Scientist: The target is an OTU domain-containing protein from Acidobacteriota, possibly just one domain of it. Where is the site?

Colleague: It spans strands, loops and a little helix, mixing hydrophobic side chains with basic ones.

Scientist: The target sequence is MRSFDHDPIAVGKPNWLPLEMLLAPSECEDYMYMGRAGDIELYKHRWTRRYLNISSDGRCFYRLANGTYIEISRDEAIRHVSS

The starting binder, an antibody Fv numbered sequentially along each chain, is VH: EVQLQESGPSLVKPSQTLSLTCSVTGDSITLDDLSWIRKFPGNKLEYMGYITIYGITFYHPSLKSRISITRDTSKNQYYLQLNSVTTEDTATYYCASDDFLVWGAGTTVTVSS VL: DIVLTQSPATLSVTPGDSVSLSCRASQSAGSYLHWYQQKSHESPRLLIKYASKLASGIPSRFSGSGSGTDFTLSINSVETEDFGMYFCQQDKNNTYTFGGGTKLEIK

The two are predicted to dock like this:
Amino acid sequence: MRSFDHDPIAVGKPNWLPLEMLLAPSECEDYMYMGRAGDIELYKHRWTRRYLNISSDGRCFYRLANGTYIEISRDEAIRHVSS
Amino acid sequence: EVQLQESGPSLVKPSQTLSLTCSVTGDSITLDDLSWIRKFPGNKLEYMGYITIYGITFYHPSLKSRISITRDTSKNQYYLQLNSVTTEDTATYYCASDDFLVWGAGTTVTVSS
Amino acid sequence: DIVLTQSPATLSVTPGDSVSLSCRASQSAGSYLHWYQQKSHESPRLLIKYASKLASGIPSRFSGSGSGTDFTLSINSVETEDFGMYFCQQDKNNTYTFGGGTKLEIK
């Protein structure tokens, strides 16, 4: 995906579905729901404190320092959040 | 290593807005989620709220109507505003890193006529 | 939000005693509870993360236990540098809270 500039918003009700479609139930417990940017859900890993960012259609994203999102593979996203 | 430093006025009058800055310094700064905490006279701590690296804020419910946490990523600074202060807002104010391993030294704010 | 209640409010001990500090949550915090020490004129210092994991550089006489609603910080053989305030804090949800603190003082 090309980068796009969407300010994240906090939402009252977490949307766990993109994470649940990507990870096993036990792995999902390691994340906090932190809000959404456009259709990208933001999940913070409790231990590494790094983010796993997943769109509603299951694509993973890395957020650059300038605030834009670049699509990355599932494996790249997992390496990022685990490192 | 990164360091955190709070700055702002030491005295604020009741009904005014308290405004504080947390500055991040150090080598190889990577911005992170940042928390604001205060310690009251009597040594009680209150978690005030935090801001994520994406700009989303989460506030303590008792402060939600009066608090605003913002950031300027180009300056490596975070800001706390607390509106309509009373003497009960007299406290030492801290900013802290997301993992709570790095804390500022704290800045004491007295709310008094 | 999750309200944390610490007890006792004050605990007076002699160096060498072993003590336990209690933190009770108003609803389950899972294991997402952390313990801090704060001495006079210092910033808080993380002791225990995730109920039972000792933070880096913290002496092994500190330990934590519990899950859900009942949590304990234990200090085996209190040393003079241990006197001060102790706080629990939870981050189970995105609305974090602190307990009211326990003062550990010399008897």

Colleague: All the structures and effects here are computed predictions about the interface, not measurements.

Scientist: What is the predicted binding consequence of heavy T52Y?

Colleague: Decline, and a large one. Heavy Thr52, in CDR-H2, only grazes the target's Met34 and Tyr51. Tyrosine leaves no reliable pose, perhaps because its ring has no room.

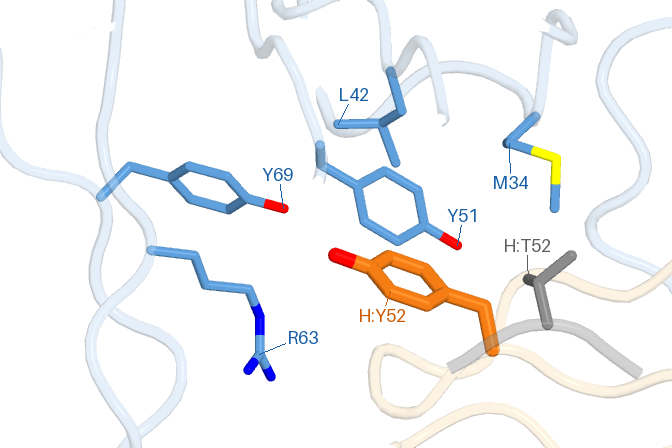
Heavy T52Y near the target's Met34 and Tyr51, with the old side chain gray, the new one orange and target residues blue. Here and below, any dashes link polar atoms that lie close in one sampled model; only those that persist from model to model count as bonds in the text.

Scientist: What's heavy D98E likely to do to binding?

Colleague: Likely diminish it greatly. Heavy Asp98, in CDR-H3, forms salt bridges with the target's Lys44 and Arg49. Glutamate keeps the charge, yet no trustworthy pose emerges, suggesting that length matters too.

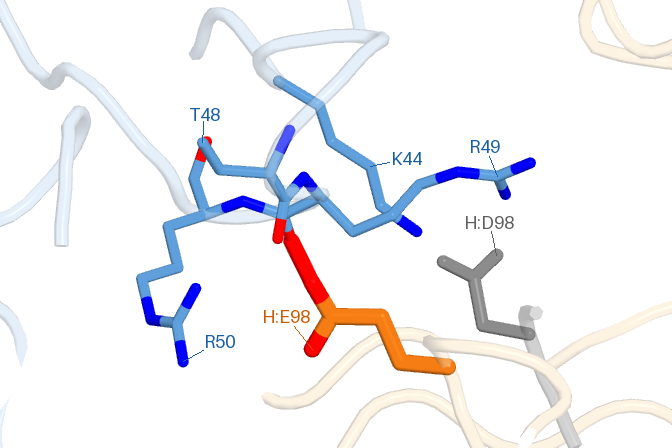
Heavy D98E with the target's Lys44 and Arg49.

Scientist: If the best design so far acquires heavy Y54K, which way does binding move?

Colleague: Far downward, most likely. Heavy Tyr54, in CDR-H2, lies against the target's Pro8, Leu42, Tyr51 and Arg63 and hydrogen-bonds to Asn53. With lysine the pose is uncertain; losing the ring and placing positive charge near Arg63 could each hurt.

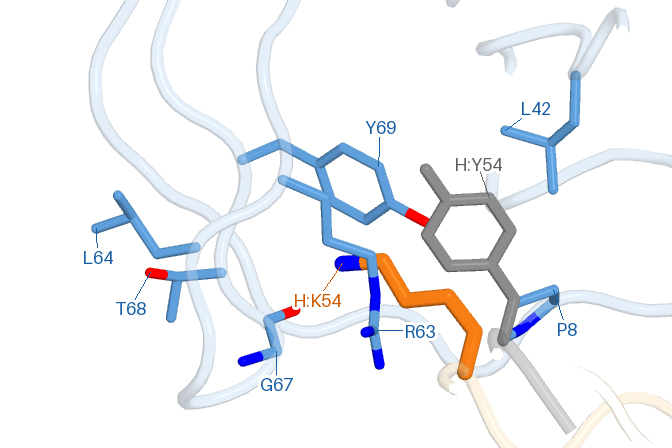
Heavy Y54K laid onto the earlier pose, near the target's Pro8, Leu42 and Arg63.

Scientist: And the predicted effect of heavy Y54W, briefly?

Colleague: Essentially none. Tryptophan keeps the target's Leu42, Tyr51 and Arg63, trading Pro8 and the Asn53 hydrogen bond for packing and a hydrogen bond with Tyr69. The exchange looks even, so tyrosine stays.

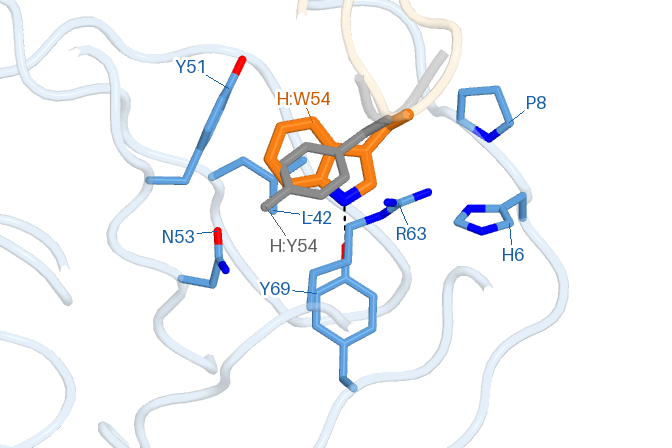
Heavy Y54W among the target's Leu42, Tyr51, Arg63 and Tyr69.

Scientist: What is light A55E likely to do?

Colleague: Likely nothing. Neither alanine nor glutamate at this CDR-L2 position makes steady contact with the target, so the change is left behind.

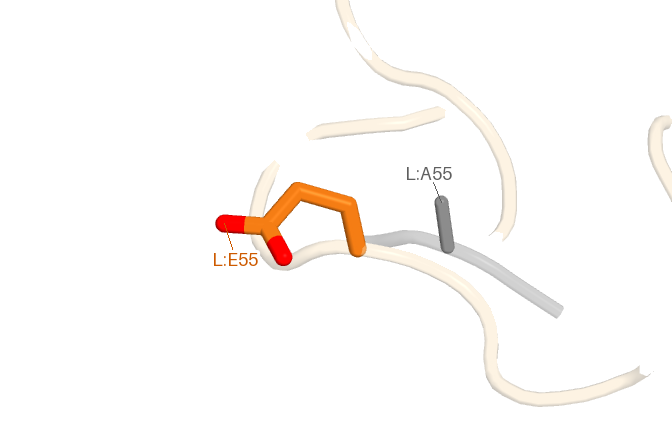
Light A55E, with no target residue close enough to draw.

Scientist: Suppose the design takes heavy D33Y. Where does binding go?

Colleague: Downward, most likely. Heavy Asp33, in CDR-H1, forms a salt bridge with the target's Lys44 and hydrogen-bonds to Tyr51. Tyrosine meets the target's Met32 instead, and the pose shifts. Heavy Asp32 takes over those polar bonds, but CDR-H2 loses packing against the target's Met34 and Tyr51.

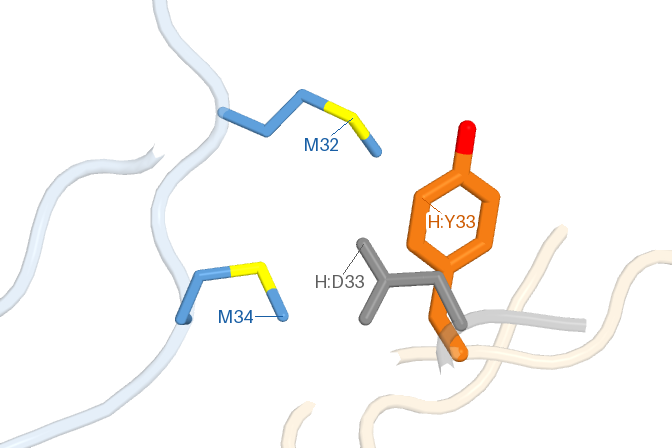
Heavy D33Y near the target's Met32 and Met34, with the old binder laid onto the new pose.

Scientist: How would you sum up the prediction for light K53T?

Colleague: No real difference. Light Lys53, in CDR-L2, rests against the target's Trp47, and threonine loses that contact. Gains elsewhere may compensate, including light Tyr32 reaching the target's Trp47 and Asp30. Lysine stays.

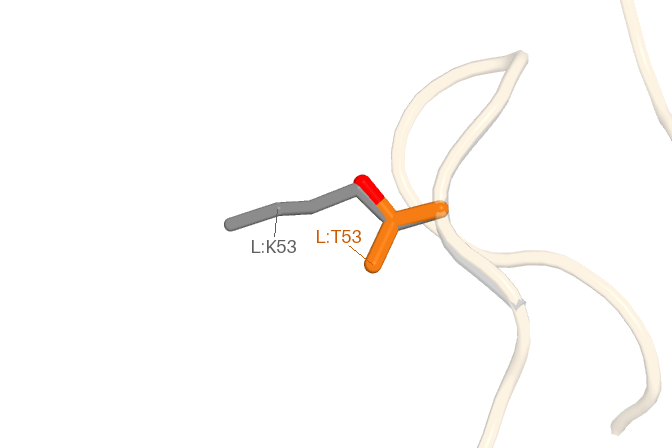
Light K53T, with the old binder laid onto the new pose and no target residue close enough to draw.

Scientist: What's light T95I likely to do to binding?

Colleague: Likely enhance it, and this candidate becomes the best design so far. Neither threonine nor isoleucine at this CDR-L3 position steadily touches the target, so the contacts don't explain the gain.

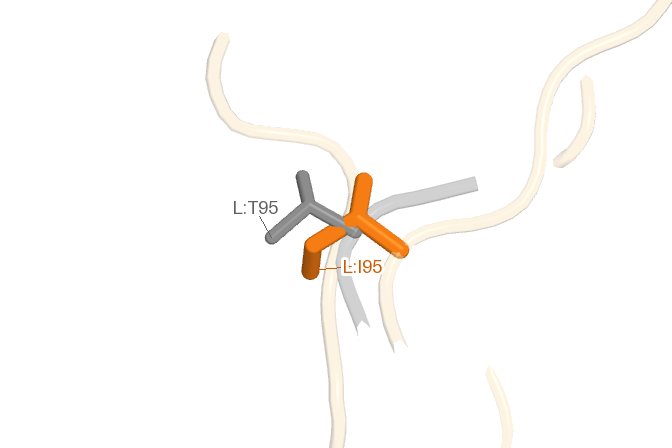
Light T95I, with no target residue close enough to draw.

Scientist: If that design acquires heavy Y54R, which way does binding move?

Colleague: Sharply downward, most likely. No dependable pose replaces tyrosine's fit against the target's Leu42, Tyr51 and Arg63. As with lysine, a long, positive side chain seems ill suited beside Arg63.

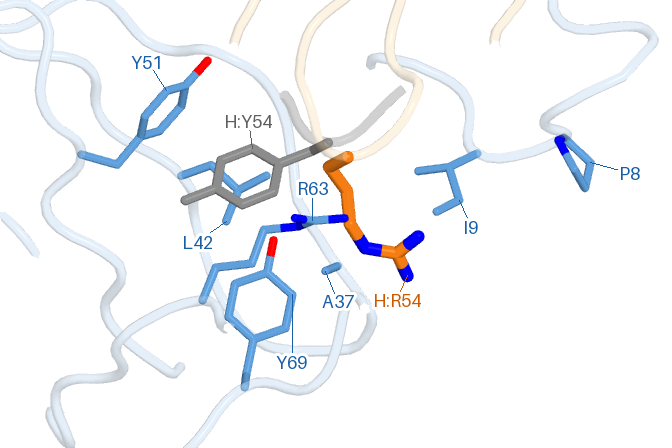
Heavy Y54R near the target's Leu42, Tyr51 and Arg63.

Scientist: What's the short verdict on light Y32P?

Colleague: A large predicted decline. Light Tyr32, in CDR-L1, leans on the target's Arg46, whereas proline touches Trp47 in a shifted pose. Light Tyr50 loses its hydrogen bond to the Arg46 backbone, and light Lys53 leaves Trp47. Proline may also distort the loop.

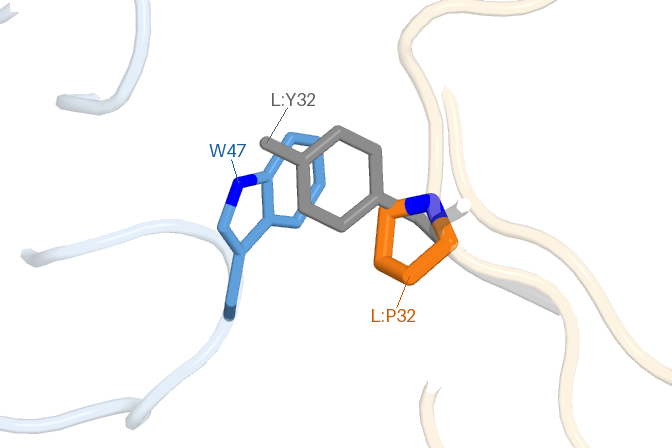
Light Y32P by the target's Trp47, with the old binder laid onto the new pose.

Scientist: What is heavy I56V likely to do?

Colleague: Likely very little. Heavy Ile56, in CDR-H2, covers the target's Pro8 and Gly35, while valine meets Ile9, and heavy Ile53 loses a backbone hydrogen bond to the target's Arg63. Either branched, hydrophobic residue seems adequate, and isoleucine stays.

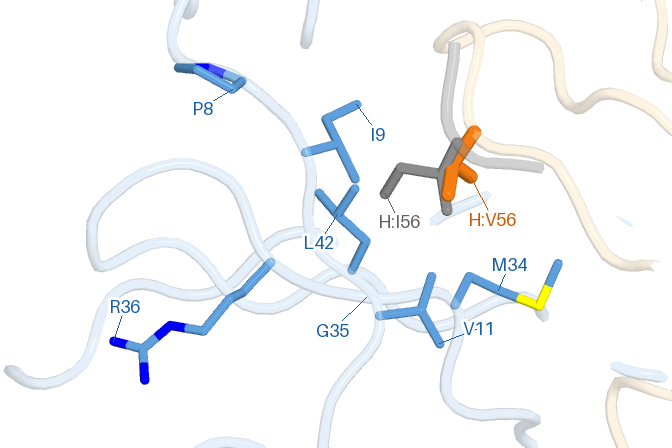
Heavy I56V near the target's Pro8, Ile9 and Gly35.

Scientist: Imagine adding heavy Y50E. Where does binding head?

Colleague: Downward, most likely. Heavy Tyr50, in CDR-H2, sits against the target's Met34, which glutamate scarcely reaches; a carboxylate is probably a poor partner for methionine. Heavy Asp99 gains a salt bridge to the target's Lys44, but heavy Asp98 loses its own, and light Asp91 parts from the target's Arg49.

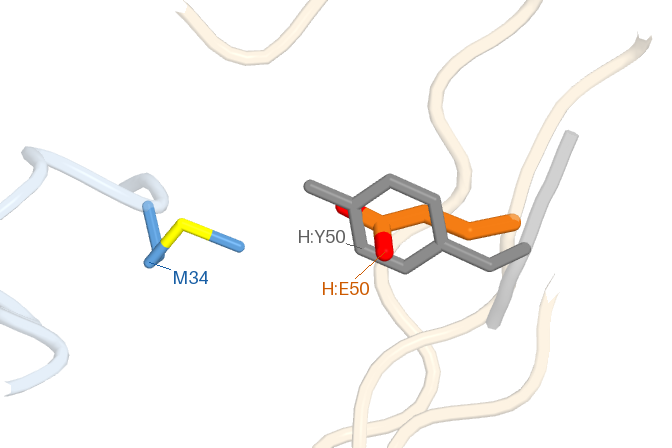
Heavy Y50E beside the target's Met34.

Scientist: What's the predicted consequence of heavy D33Y, now alongside light T95I?

Colleague: A steep decline. Aspartate's bonds to the target's Lys44 and Tyr51 give way to no convincing pose at all. Both candidates with this change suggest a small acid belongs here.

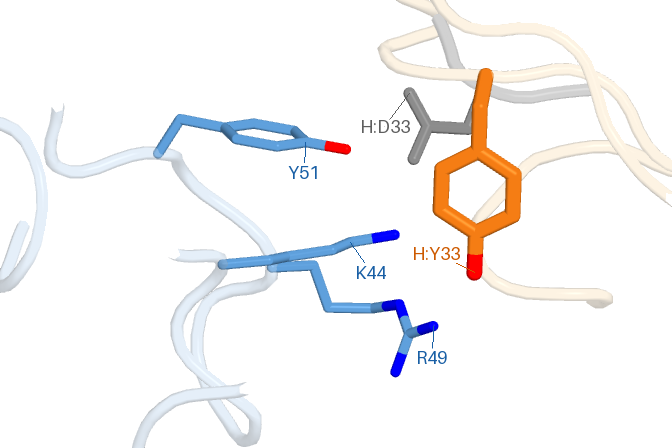
Heavy D33Y laid onto the earlier pose, near the target's Lys44, Arg49 and Tyr51.

Scientist: What's heavy D99M likely to do to binding?

Colleague: Likely enhance it, so it joins light T95I in the best design so far. Heavy Asp99, in CDR-H3, has no steady partner. Methionine settles against the target's Arg49, while heavy Asp98 gives up some packing there. A flexible, nonpolar chain plausibly suits arginine's hydrocarbon stem.

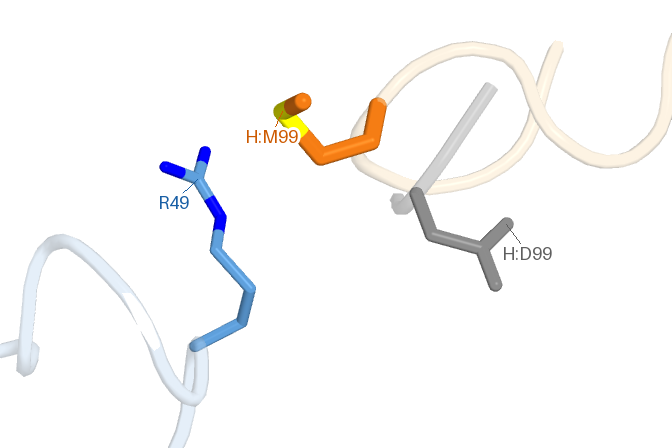
Heavy D99M with the target's Arg49.

Scientist: If that design gains light K92Y, which way does binding go?

Colleague: Downward, most likely. Light Lys92, in CDR-L3, hydrogen-bonds through its backbone to the target's Arg46. Tyrosine keeps that bond and adds packing against Arg46, so the contacts don't account for the loss.

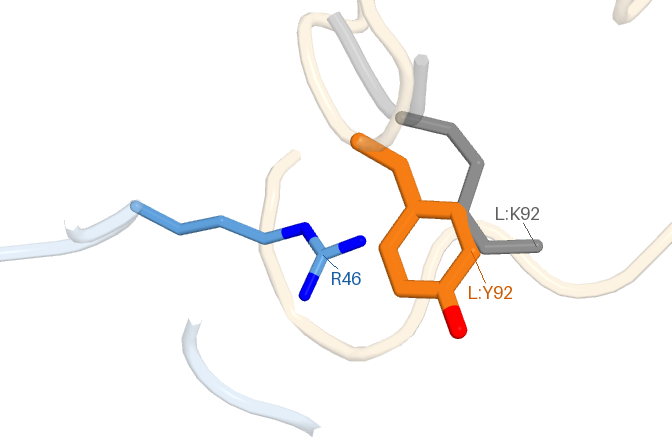
Light K92Y with the target's Arg46.

Scientist: In brief, what is predicted for heavy D98R?

Colleague: A large decline. Aspartate's salt bridges to the target's Lys44 and Arg49 vanish, and arginine brings like charge close to Arg49, probably repelling it. Heavy Asp33 also loses its hydrogen bond to the target's Tyr51. Taken with glutamate, this suggests both charge and size matter.

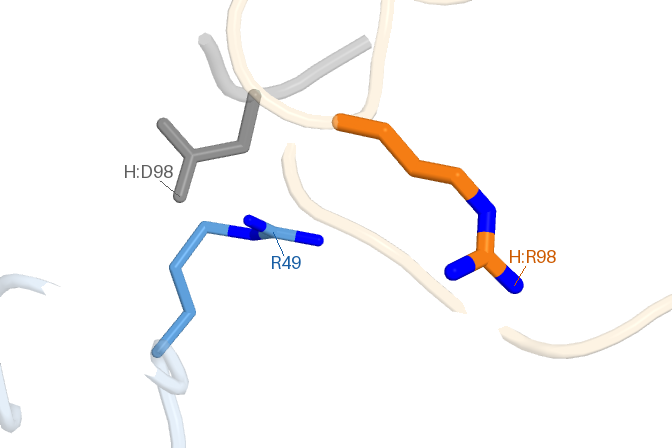
Heavy D98R near the target's Arg49, with the old binder laid onto the new pose.

Scientist: What's heavy Y54H likely to do?

Colleague: Likely enhance binding, and it is kept. Like tyrosine, histidine nestles against the target's Leu42, Tyr51 and Arg63 and hydrogen-bonds to Asn53, but it touches Tyr69 instead of Phe4. Light Tyr50 also gains a hydrogen bond to the target's Trp47 backbone. A compact, probably uncharged ring may fit best, reaching Tyr69 without sacrificing Asn53 as tryptophan does.

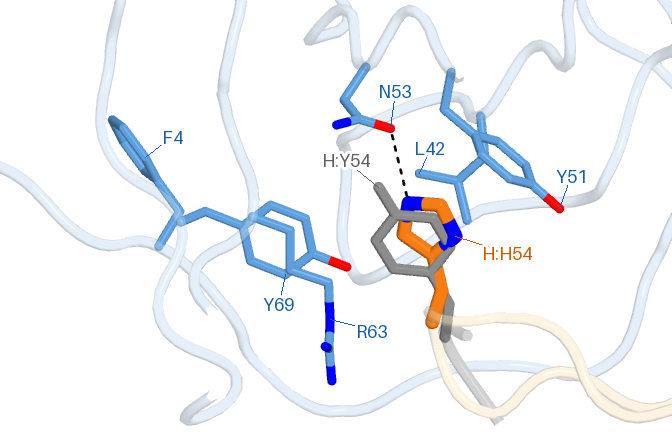
Heavy Y54H among the target's Leu42, Tyr51, Asn53, Arg63 and Tyr69.

Scientist: Which design comes out best overall?

Colleague: The one with light T95I, heavy D99M and heavy Y54H. It is predicted to bind far better than the start, with a confidently modelled interface.

Its sequence is VH: EVQLQESGPSLVKPSQTLSLTCSVTGDSITLDDLSWIRKFPGNKLEYMGYITIHGITFYHPSLKSRISITRDTSKNQYYLQLNSVTTEDTATYYCASDMFLVWGAGTTVTVSS VL: DIVLTQSPATLSVTPGDSVSLSCRASQSAGSYLHWYQQKSHESPRLLIKYASKLASGIPSRFSGSGSGTDFTLSINSVETEDFGMYFCQQDKNNIYTFGGGTKLEIK

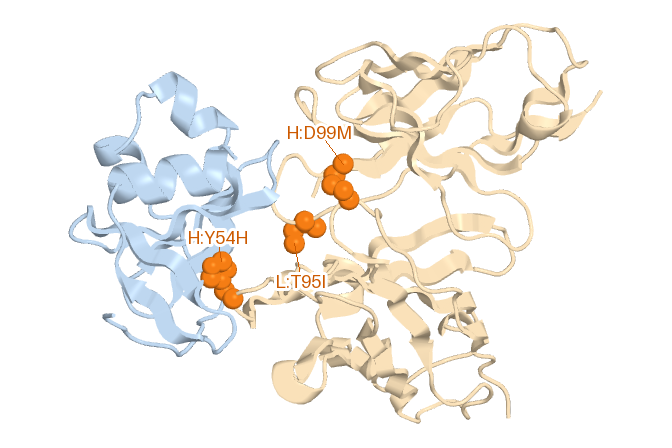
The final complex, with the target pale blue, the binder pale orange and the changed side chains as orange spheres.

Scientist: So what does this target want from a binder?

Colleague: The predictions favor short acids facing its Lys44 and Arg49, supplied by heavy Asp33, heavy Asp98 and light Asp91, with nonpolar heavy Met99 alongside. They favor a hydrogen-bonding ring at heavy 54, histidine above the others tried, for the patch around the target's Leu42, Tyr51, Asn53 and Arg63. Aromatic residues cover its Met34, through heavy Tyr50 and Phe58, and its Arg46 and Trp47, through light Tyr32 and Tyr50. Light Ile95 is favored for unclear reasons, while heavy 56 and light 53 and 55 tolerate the changes tried.

The predictions argue against lysine or arginine at heavy 54, a longer or positive residue at heavy 98, an acid at heavy 50, proline at light 32, and tyrosine at heavy 33, heavy 52 or light 92.